Student: Which surface does this nanobody cover on its target, a helix-turn-helix transcriptional regulator from Herbaspirillum?

The target sequence is MDSHKIAIGQRLRMIRLRMGISQNLFARALNTAPNHICQIERGRCVPGSRLLCLMREQFGIDITWLLSGHSASTSSSLLKREIAALVADYDRADANGKAFLIYTASFLAEGKEQKPGTIPTKKTGR

The starting nanobody is QVQLVESGGGLVQVGGSLRLSCVVSGSTSEILIDGWYRQAPGKRREMVADIIRNGIEEYAGSVKGRFTISRDNAKKTSYLQMNNVKPEDTGVYYCRLFEYGLYWGQGTQVTVSS

Structure prediction before any mutation:
């Protein structure tokens, strides 16, 4: 119990320090008191659901990682940024550009050499 | 790549005003935090002002009421308006931003003459 709360608090402190902001500013951005943030970071309590939603919405914090120490495979903030950037480029392109982007992505995905990212038992031929 | 270009530094008389600018280029995502930090000779870099994308601001106690941070999202530019400057405001002023990581400018010198 206490070790779980301590781990969450340590991860939240790490996130806040990585952003380079004070507990006061962080709390104000999350519509809560600085003492509440302090208590969470010290492992005295856990963030409630409302606070977790604000953390995600205001700062893009990976809530799964915050609570468990493990990233969700499809909700990584880095992946979301790359996809968001690609969508923005697509939205700005004209009809020919959109078609080219879709074609190129499909072509590259089909033609890509299988890269070992794990220890596979079987290599997919291409 | 993300680049920050500071401008507006220089010499200013005690009691005077100066406006610093920081233009961000190469950013492909929404900037979450803009800030200004300063470093006097022989001292650690200290926060001067921060602004969150939702408009919430924080200031160091020593500059509150005299300095104002602001942001123009369309121009991807942050500003530090320095009014009623004091000799202790002398130092190198750095802009910084947080997008997916923390990025710093190269710094601009502000010198307050007495």
């Amino acid at each position: 119990m206490d070790s779980h709360k301590i781990a969450i608090g340590q991860r939240l402190r790490m996130i806040r320090l990585r952003m380079g902001i004070s507990q006061n500013l962080f709390a104000r951005a999350l519509n809560t008191a600085p003492n509440h943030i302090c208590q969470i970071e010290r492992g005295r309590c856990v963030p409630g659901s409302r606070l977790l939603c604000l953390m995600r919405e205001q700062f893009g914090i990976d809530i799964t990682w915050l609570l468990s120490g493990h990233s969700a495979s499809t909700s990584s903030s880095l992946l979301k940024r790359e996809i968001a950037a690609l969508v923005a480029d697509y939205d700005r392109a004209d009809a020919n550009g959109k078609a080219f982007l879709i074609y190129t992505a499909s072509f590259l995905a089909e033609g890509k050499e299988q890269k070992p990212g794990t220890i596979p038992t079987k290599k997919t031929g291409r | 790549q993300v680049q920050l270009v500071e401008s507006g530094g220089g010499l200013v008389q005690v009691g005077g005003s100066l406006r610093l600018s920081c233009v961000v280029s190469g950013s492909t995502s929404e900037i979450l935090i803009d800030g200004w930090y300063r470093q006097a000779p022989g001292k650690r870099r200290e926060m001067v002002a921060d602004i969150i994308r939702n408009g919430i601001e924080e200031y160091a106690g020593s500059v509150k009421g005299r300095f104002t941070i602001s942001r123009d999202n369309a121009k991807k530019t942050s500003y530090l308006q320095m009014n009623n400057v004091k000799p202790e405001d002398t130092g190198v002023y750095y802009c910084r931003l947080f997008e997916y990581g923390l990025y710093w400018g190269q710094g601009t010198q502000v010198t307050v003459s007495s």

Tutor: It covers a largely helical patch, where the target's hydrophobic Met19, Ile21, Leu25 and Phe59 lie among polar residues such as Ser22, Asn24, Arg28 and Gln58. Its CDR3 also reaches target Ser77, Leu78 and Arg81. Numbering runs sequentially along each chain, not by an antibody scheme. Every structure and change in binding here is predicted, not measured.

Student: Call the best design so far the reference. In the first trial, is E57Y a better, worse or equivalent binder?

Tutor: Equivalent, by prediction, so the reference stays. Binder Glu57, in CDR2, hydrogen-bonds to target Arg28 through its backbone, and tyrosine does the same. The pose shifts, however, separating binder Leu32 from target Phe59 and breaking the bond from binder Tyr100 to target Arg81.

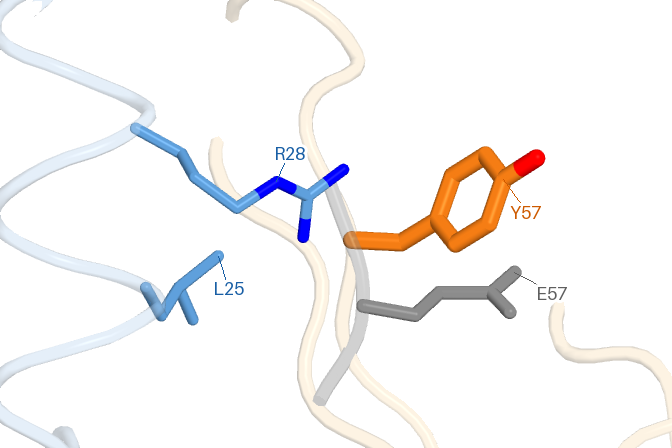
E57Y beside target Leu25 and Arg28, with the old side chain gray, the new one orange and target residues blue. These views use one predicted model apiece and draw its polar contacts as dashes; the discussion ignores those that don't recur across predictions.

Student: Is the Y100N variant likely to gain or lose affinity?

Tutor: It is predicted to gain, and becomes the reference. Tyr100 in CDR3 rests against target Ser77, Leu78 and Arg81 and hydrogen-bonds to that arginine, whereas asparagine makes no lasting contact. Those interactions appear dispensable, though the contacts don't explain the gain.

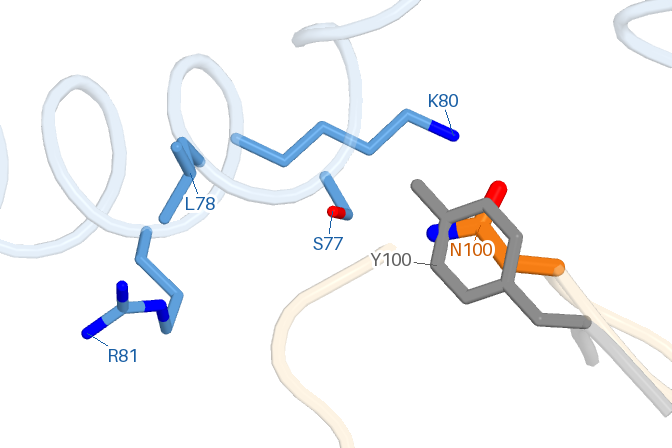
Y100N with target Ser77, Leu78, Lys80 and Arg81.

Student: Rate R53I as positive, negative or null for affinity.

Tutor: Negative, as modelled. Arg53 in CDR2 hydrogen-bonds to the backbone of the target's Glu57. Isoleucine only grazes target Gln58, and the pose shifts, plausibly because its side chain has no donor for that bond.

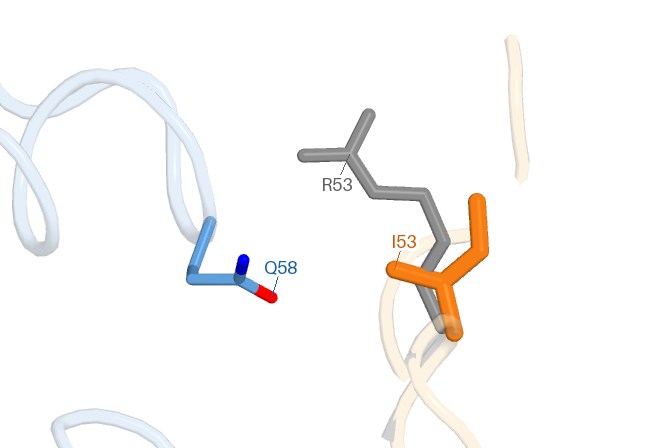
R53I near target Gln58, with the old binder laid onto the new pose.

Student: Does D50G make this a better or a worse binder?

Tutor: A far worse one, by prediction. Asp50 in CDR2 sits against target Leu25, and with glycine no reliable binding arrangement emerges. Removing the side chain may leave a gap and loosen the binder's backbone.

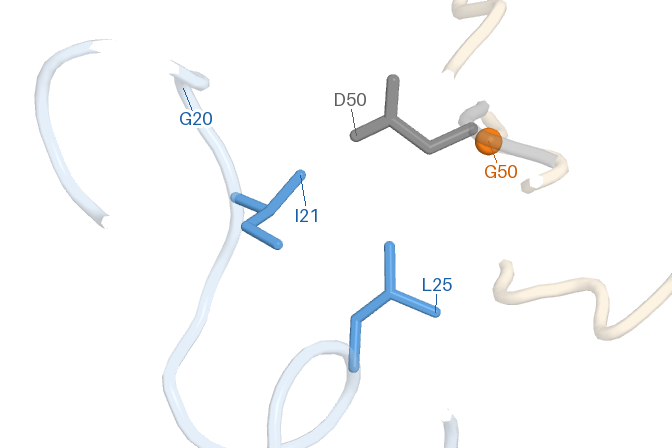
D50G with target Gly20, Ile21 and Leu25.

Student: Would R53G be worth keeping for binding?

Tutor: No, predicted binding declines steeply. Glycine cannot supply arginine's bond to the target's Glu57 backbone, and the nanobody's placement becomes uncertain. Both replacements suggest that this bond matters, and glycine's flexibility may add to the cost.

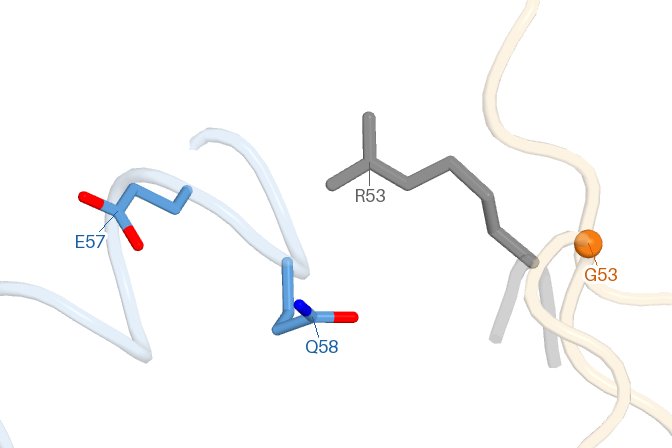
R53G with target Glu57 and Gln58.

Student: Evaluate F98I: better, worse or equivalent?

Tutor: Far worse, as computed. Phe98 in CDR3 lies against target Met19, while the isoleucine variant has no convincing pose. A flat aromatic ring probably fits against methionine in a way that a shorter, branched chain cannot.

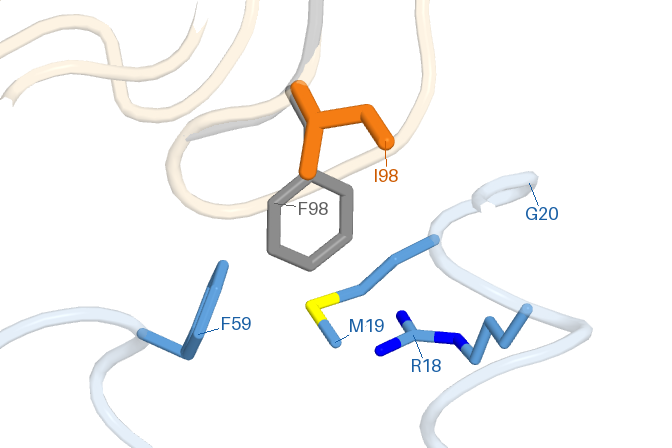
F98I laid onto the earlier design's pose, with target Arg18, Met19, Gly20 and Phe59.

Student: Assess whether I33K is likely to gain or lose affinity.

Tutor: It is expected to lose a great deal. Ile33 in CDR1 nestles among target Met19, Ile21 and Phe59, and with lysine the complex cannot be placed with confidence. Burying a charge among those hydrophobic side chains is presumably costly.

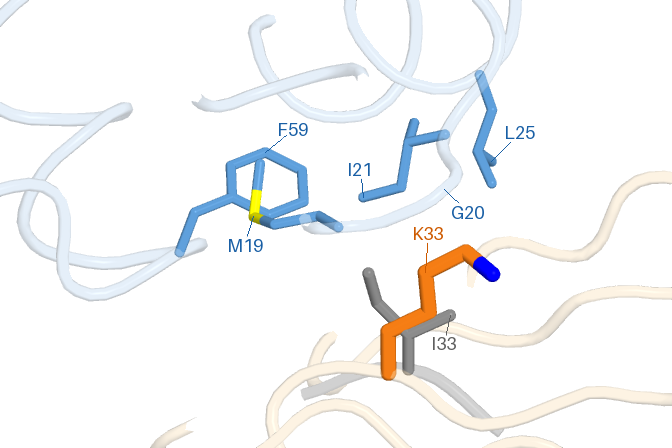
I33K with target Met19, Gly20, Ile21, Leu25 and Phe59.

Student: Is E57T positive, negative or null for affinity?

Tutor: Positive, by prediction, so it joins Y100N in the reference. Threonine keeps the same backbone bond to target Arg28, leaving the gain unexplained by contacts. Losing the charge seems insufficient, since tyrosine also does that. Threonine may better suit the local backbone shape.

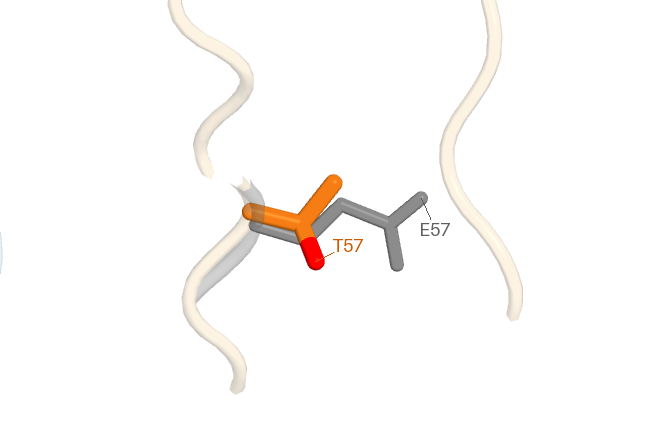
E57T on the binder, with no target residue near enough to be drawn.

Student: Does E58I give a better or a worse binder?

Tutor: A much worse one, as modelled. Glu58 in CDR2 hydrogen-bonds to target Ser22 and Asn24 while leaning on Leu25. Isoleucine yields no dependable pose, probably because its side chain offers those polar partners nothing.

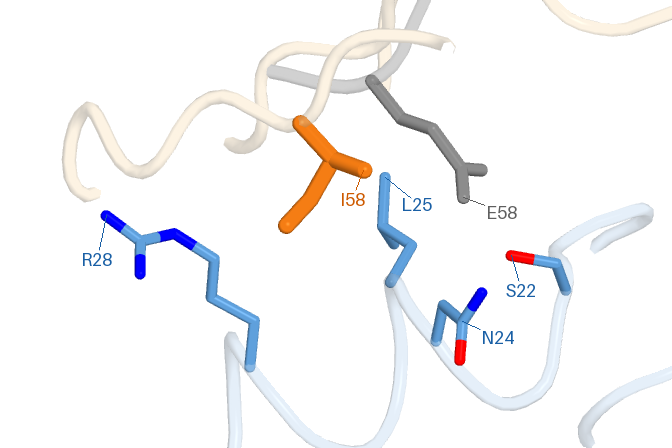
E58I with target Ser22, Asn24, Leu25 and Arg28.

Student: If E58D were adopted, would it be worth keeping?

Tutor: No, predicted binding declines. Aspartate retains the charge and the contact with target Leu25, but loses the bonds to Ser22 and Asn24. It is one methylene shorter, so reach seems to matter even when the chemistry is conserved.

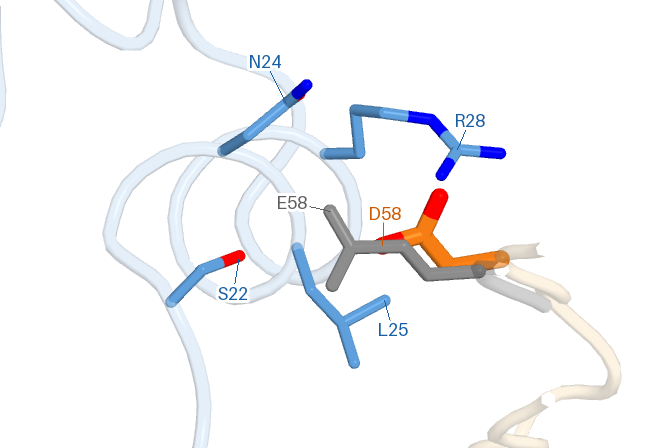
E58D with target Ser22, Asn24, Leu25 and Arg28.

Student: Evaluate I56V together with F98Y: better, worse or equivalent?

Tutor: Better, by prediction, and both enter the reference. In CDR2, Ile56 touches target Arg28, while valine touches Leu25 as well. In CDR3, tyrosine preserves the aromatic ring and phenylalanine's contacts in this design, with target Arg18 and Met19. The replacements arrive together, so neither can be credited alone.

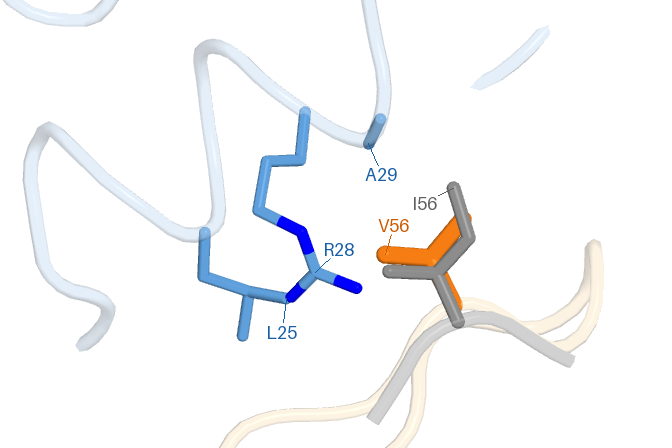
I56V with target Leu25, Arg28 and Ala29.

Student: Is N54F likely to gain or lose affinity?

Tutor: It is expected to lose. Asn54 in CDR2 both touches and hydrogen-bonds to target Gln58. Phenylalanine keeps only the touch, and binder Ile52 comes away from target Ala29. A small polar residue apparently suits this spot better than a bulky ring.

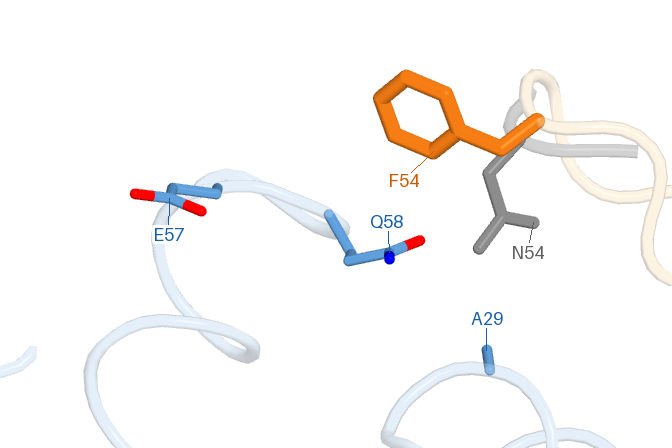
N54F with target Ala29, Glu57 and Gln58.

Student: Rate I33T as positive, negative or null.

Tutor: Strongly negative for predicted affinity. Binder Ile33 contacts target Met19 and Ile21 in the reference, but threonine reaches only Ile21. Beyond being smaller, it brings a hydroxyl into hydrophobic surroundings, which may be the greater problem.

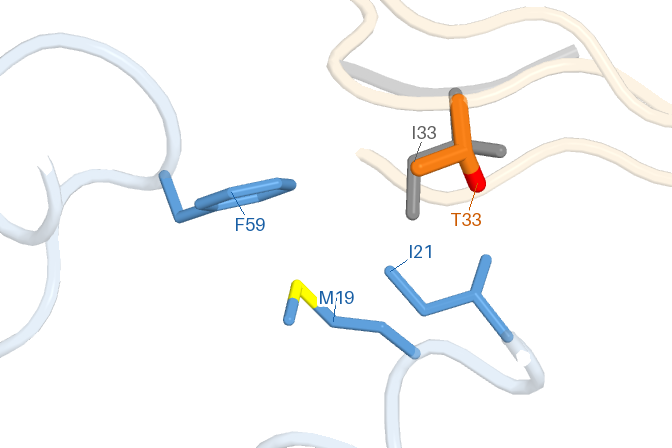
I33T with target Met19, Ile21 and Phe59.

Student: Does L32A turn this into a better or a worse binder?

Tutor: A worse one, as computed. Alanine at this CDR1 position still meets target Phe59, as leucine does, but presumably covers less of the ring. Elsewhere, binder Tyr98 loses touch with target Arg18, while binder Asn54 gains a bond to the backbone of target Ala29.

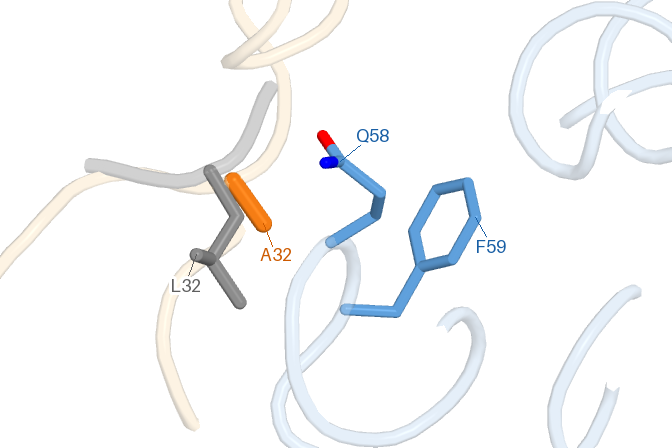
L32A near target Gln58 and Phe59, with the old binder laid onto the new pose.

Student: Would D50Q be worth adopting?

Tutor: No, modelled binding declines. Glutamine lies against target Leu25 just as aspartate does, but binder Glu58 loses its bond to target Asn24. The longer, neutral side chain may disturb that nearby polar arrangement.

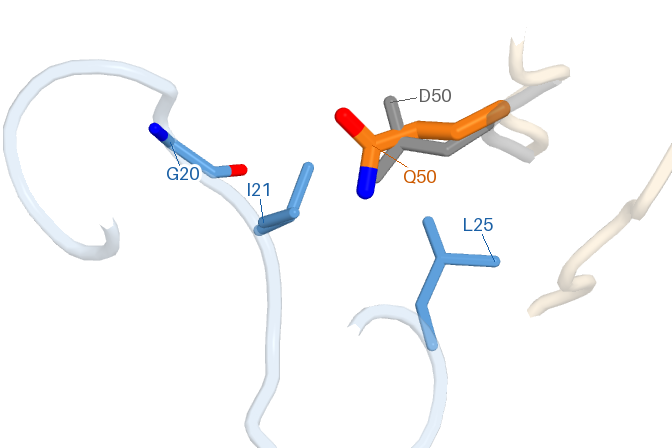
D50Q with target Gly20, Ile21 and Leu25.

Student: And D50S: better, worse or equivalent?

Tutor: Far worse, by prediction. Serine scarcely reaches target Leu25, which aspartate sits against. Glycine and serine both fare worse than glutamine, suggesting that this position needs enough bulk to fill the space, with aspartate the best fit among them.

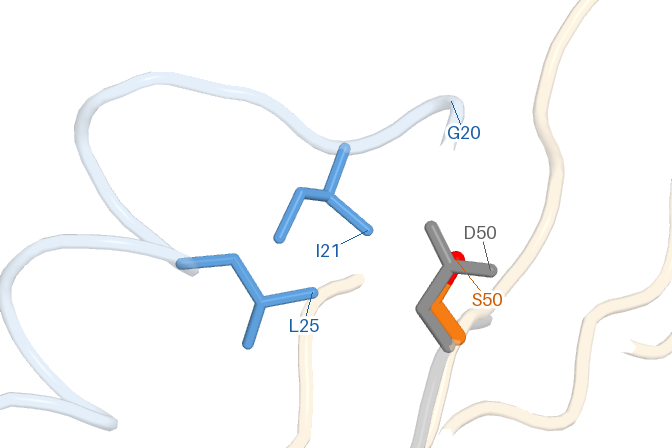
D50S with target Gly20, Ile21 and Leu25.

Student: Assess whether I52V is likely to gain or lose affinity.

Tutor: It is predicted to gain, and becomes the reference. Valine in CDR2 keeps isoleucine's contacts with target Leu25, Ala29 and Phe59, and binder Asn54 gains a bond to the Ala29 backbone. The smaller side chain may let the loop settle more comfortably. That bond also appears with L32A, so it does not guarantee a gain.

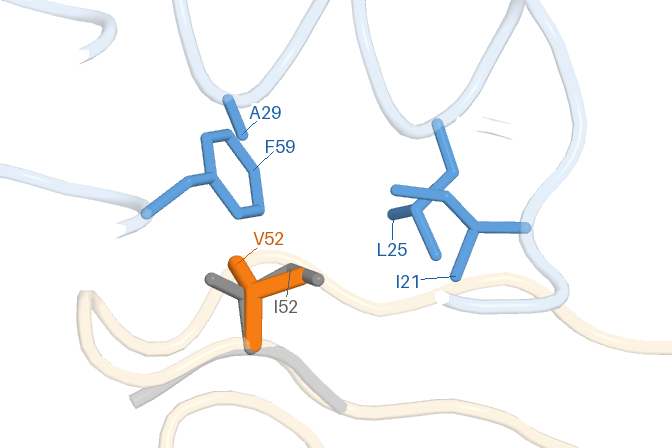
I52V with target Ile21, Leu25, Ala29 and Phe59.

Student: Rate L32I with I33V as positive, negative or null.

Tutor: Most likely null for predicted affinity, so the reference stays. Binder Ile32 keeps leucine's contact with target Phe59. Binder Val33 holds on to target Ile21 but gives up Met19 and Phe59. Valine is about the size of threonine, which hints that polarity is what hurts in I33T, although the accompanying replacement clouds the comparison.

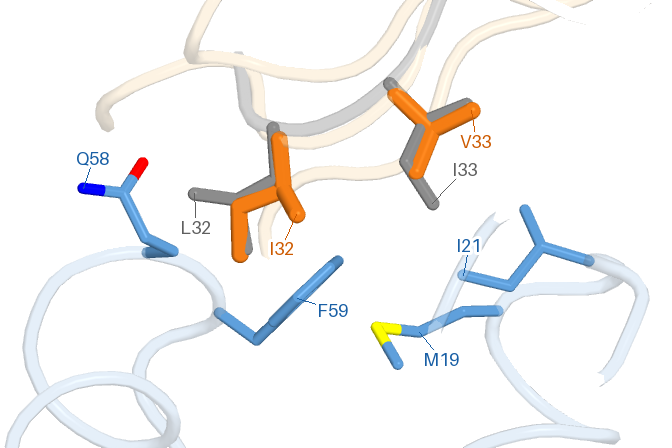
L32I and I33V with target Met19, Ile21, Gln58 and Phe59, the old binder laid onto the new pose.

Student: Which design is best overall?

Tutor: The one carrying I52V, I56V, E57T, F98Y and Y100N. It is predicted to bind far better than the starting nanobody, and its interface is modelled with confidence.

Its sequence is QVQLVESGGGLVQVGGSLRLSCVVSGSTSEILIDGWYRQAPGKRREMVADIVRNGVTEYAGSVKGRFTISRDNAKKTSYLQMNNVKPEDTGVYYCRLYENGLYWGQGTQVTVSS

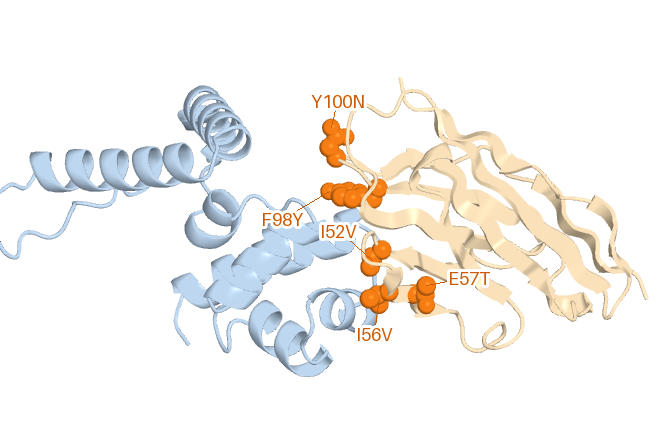
The whole final complex, with the target pale blue, the binder pale orange and side chains that differ from the start as orange spheres.

Student: What does this target want from a binder?

Tutor: The predictions favor hydrophobic cover for target Met19, Ile21, Leu25 and Phe59. On the binder, that means a sizeable aliphatic residue at 32, a branched nonpolar one at 33, valine at 52 and an aromatic ring at 98, where tyrosine does well in company with Val56.

They also favor polar side chains of particular lengths: binder Asp50 against target Leu25, Glu58 reaching target Ser22 and Asn24, Arg53 bonding to the target's Glu57 backbone, and Asn54 beside target Ala29 and Gln58. Threonine is preferred at binder position 57 and asparagine at 100, for reasons the contacts leave open. Binder Tyr37 and Arg96 bond to the target backbone around Gly20, but no trial tests them.

What the predictions argue against is charge or polarity at binder position 33, very small residues at 32, 50 or 53, a shorter acid at 58, loss of the ring at 98, and hydrophobic replacements for the hydrogen-bonding side chains at 53, 54 and 58.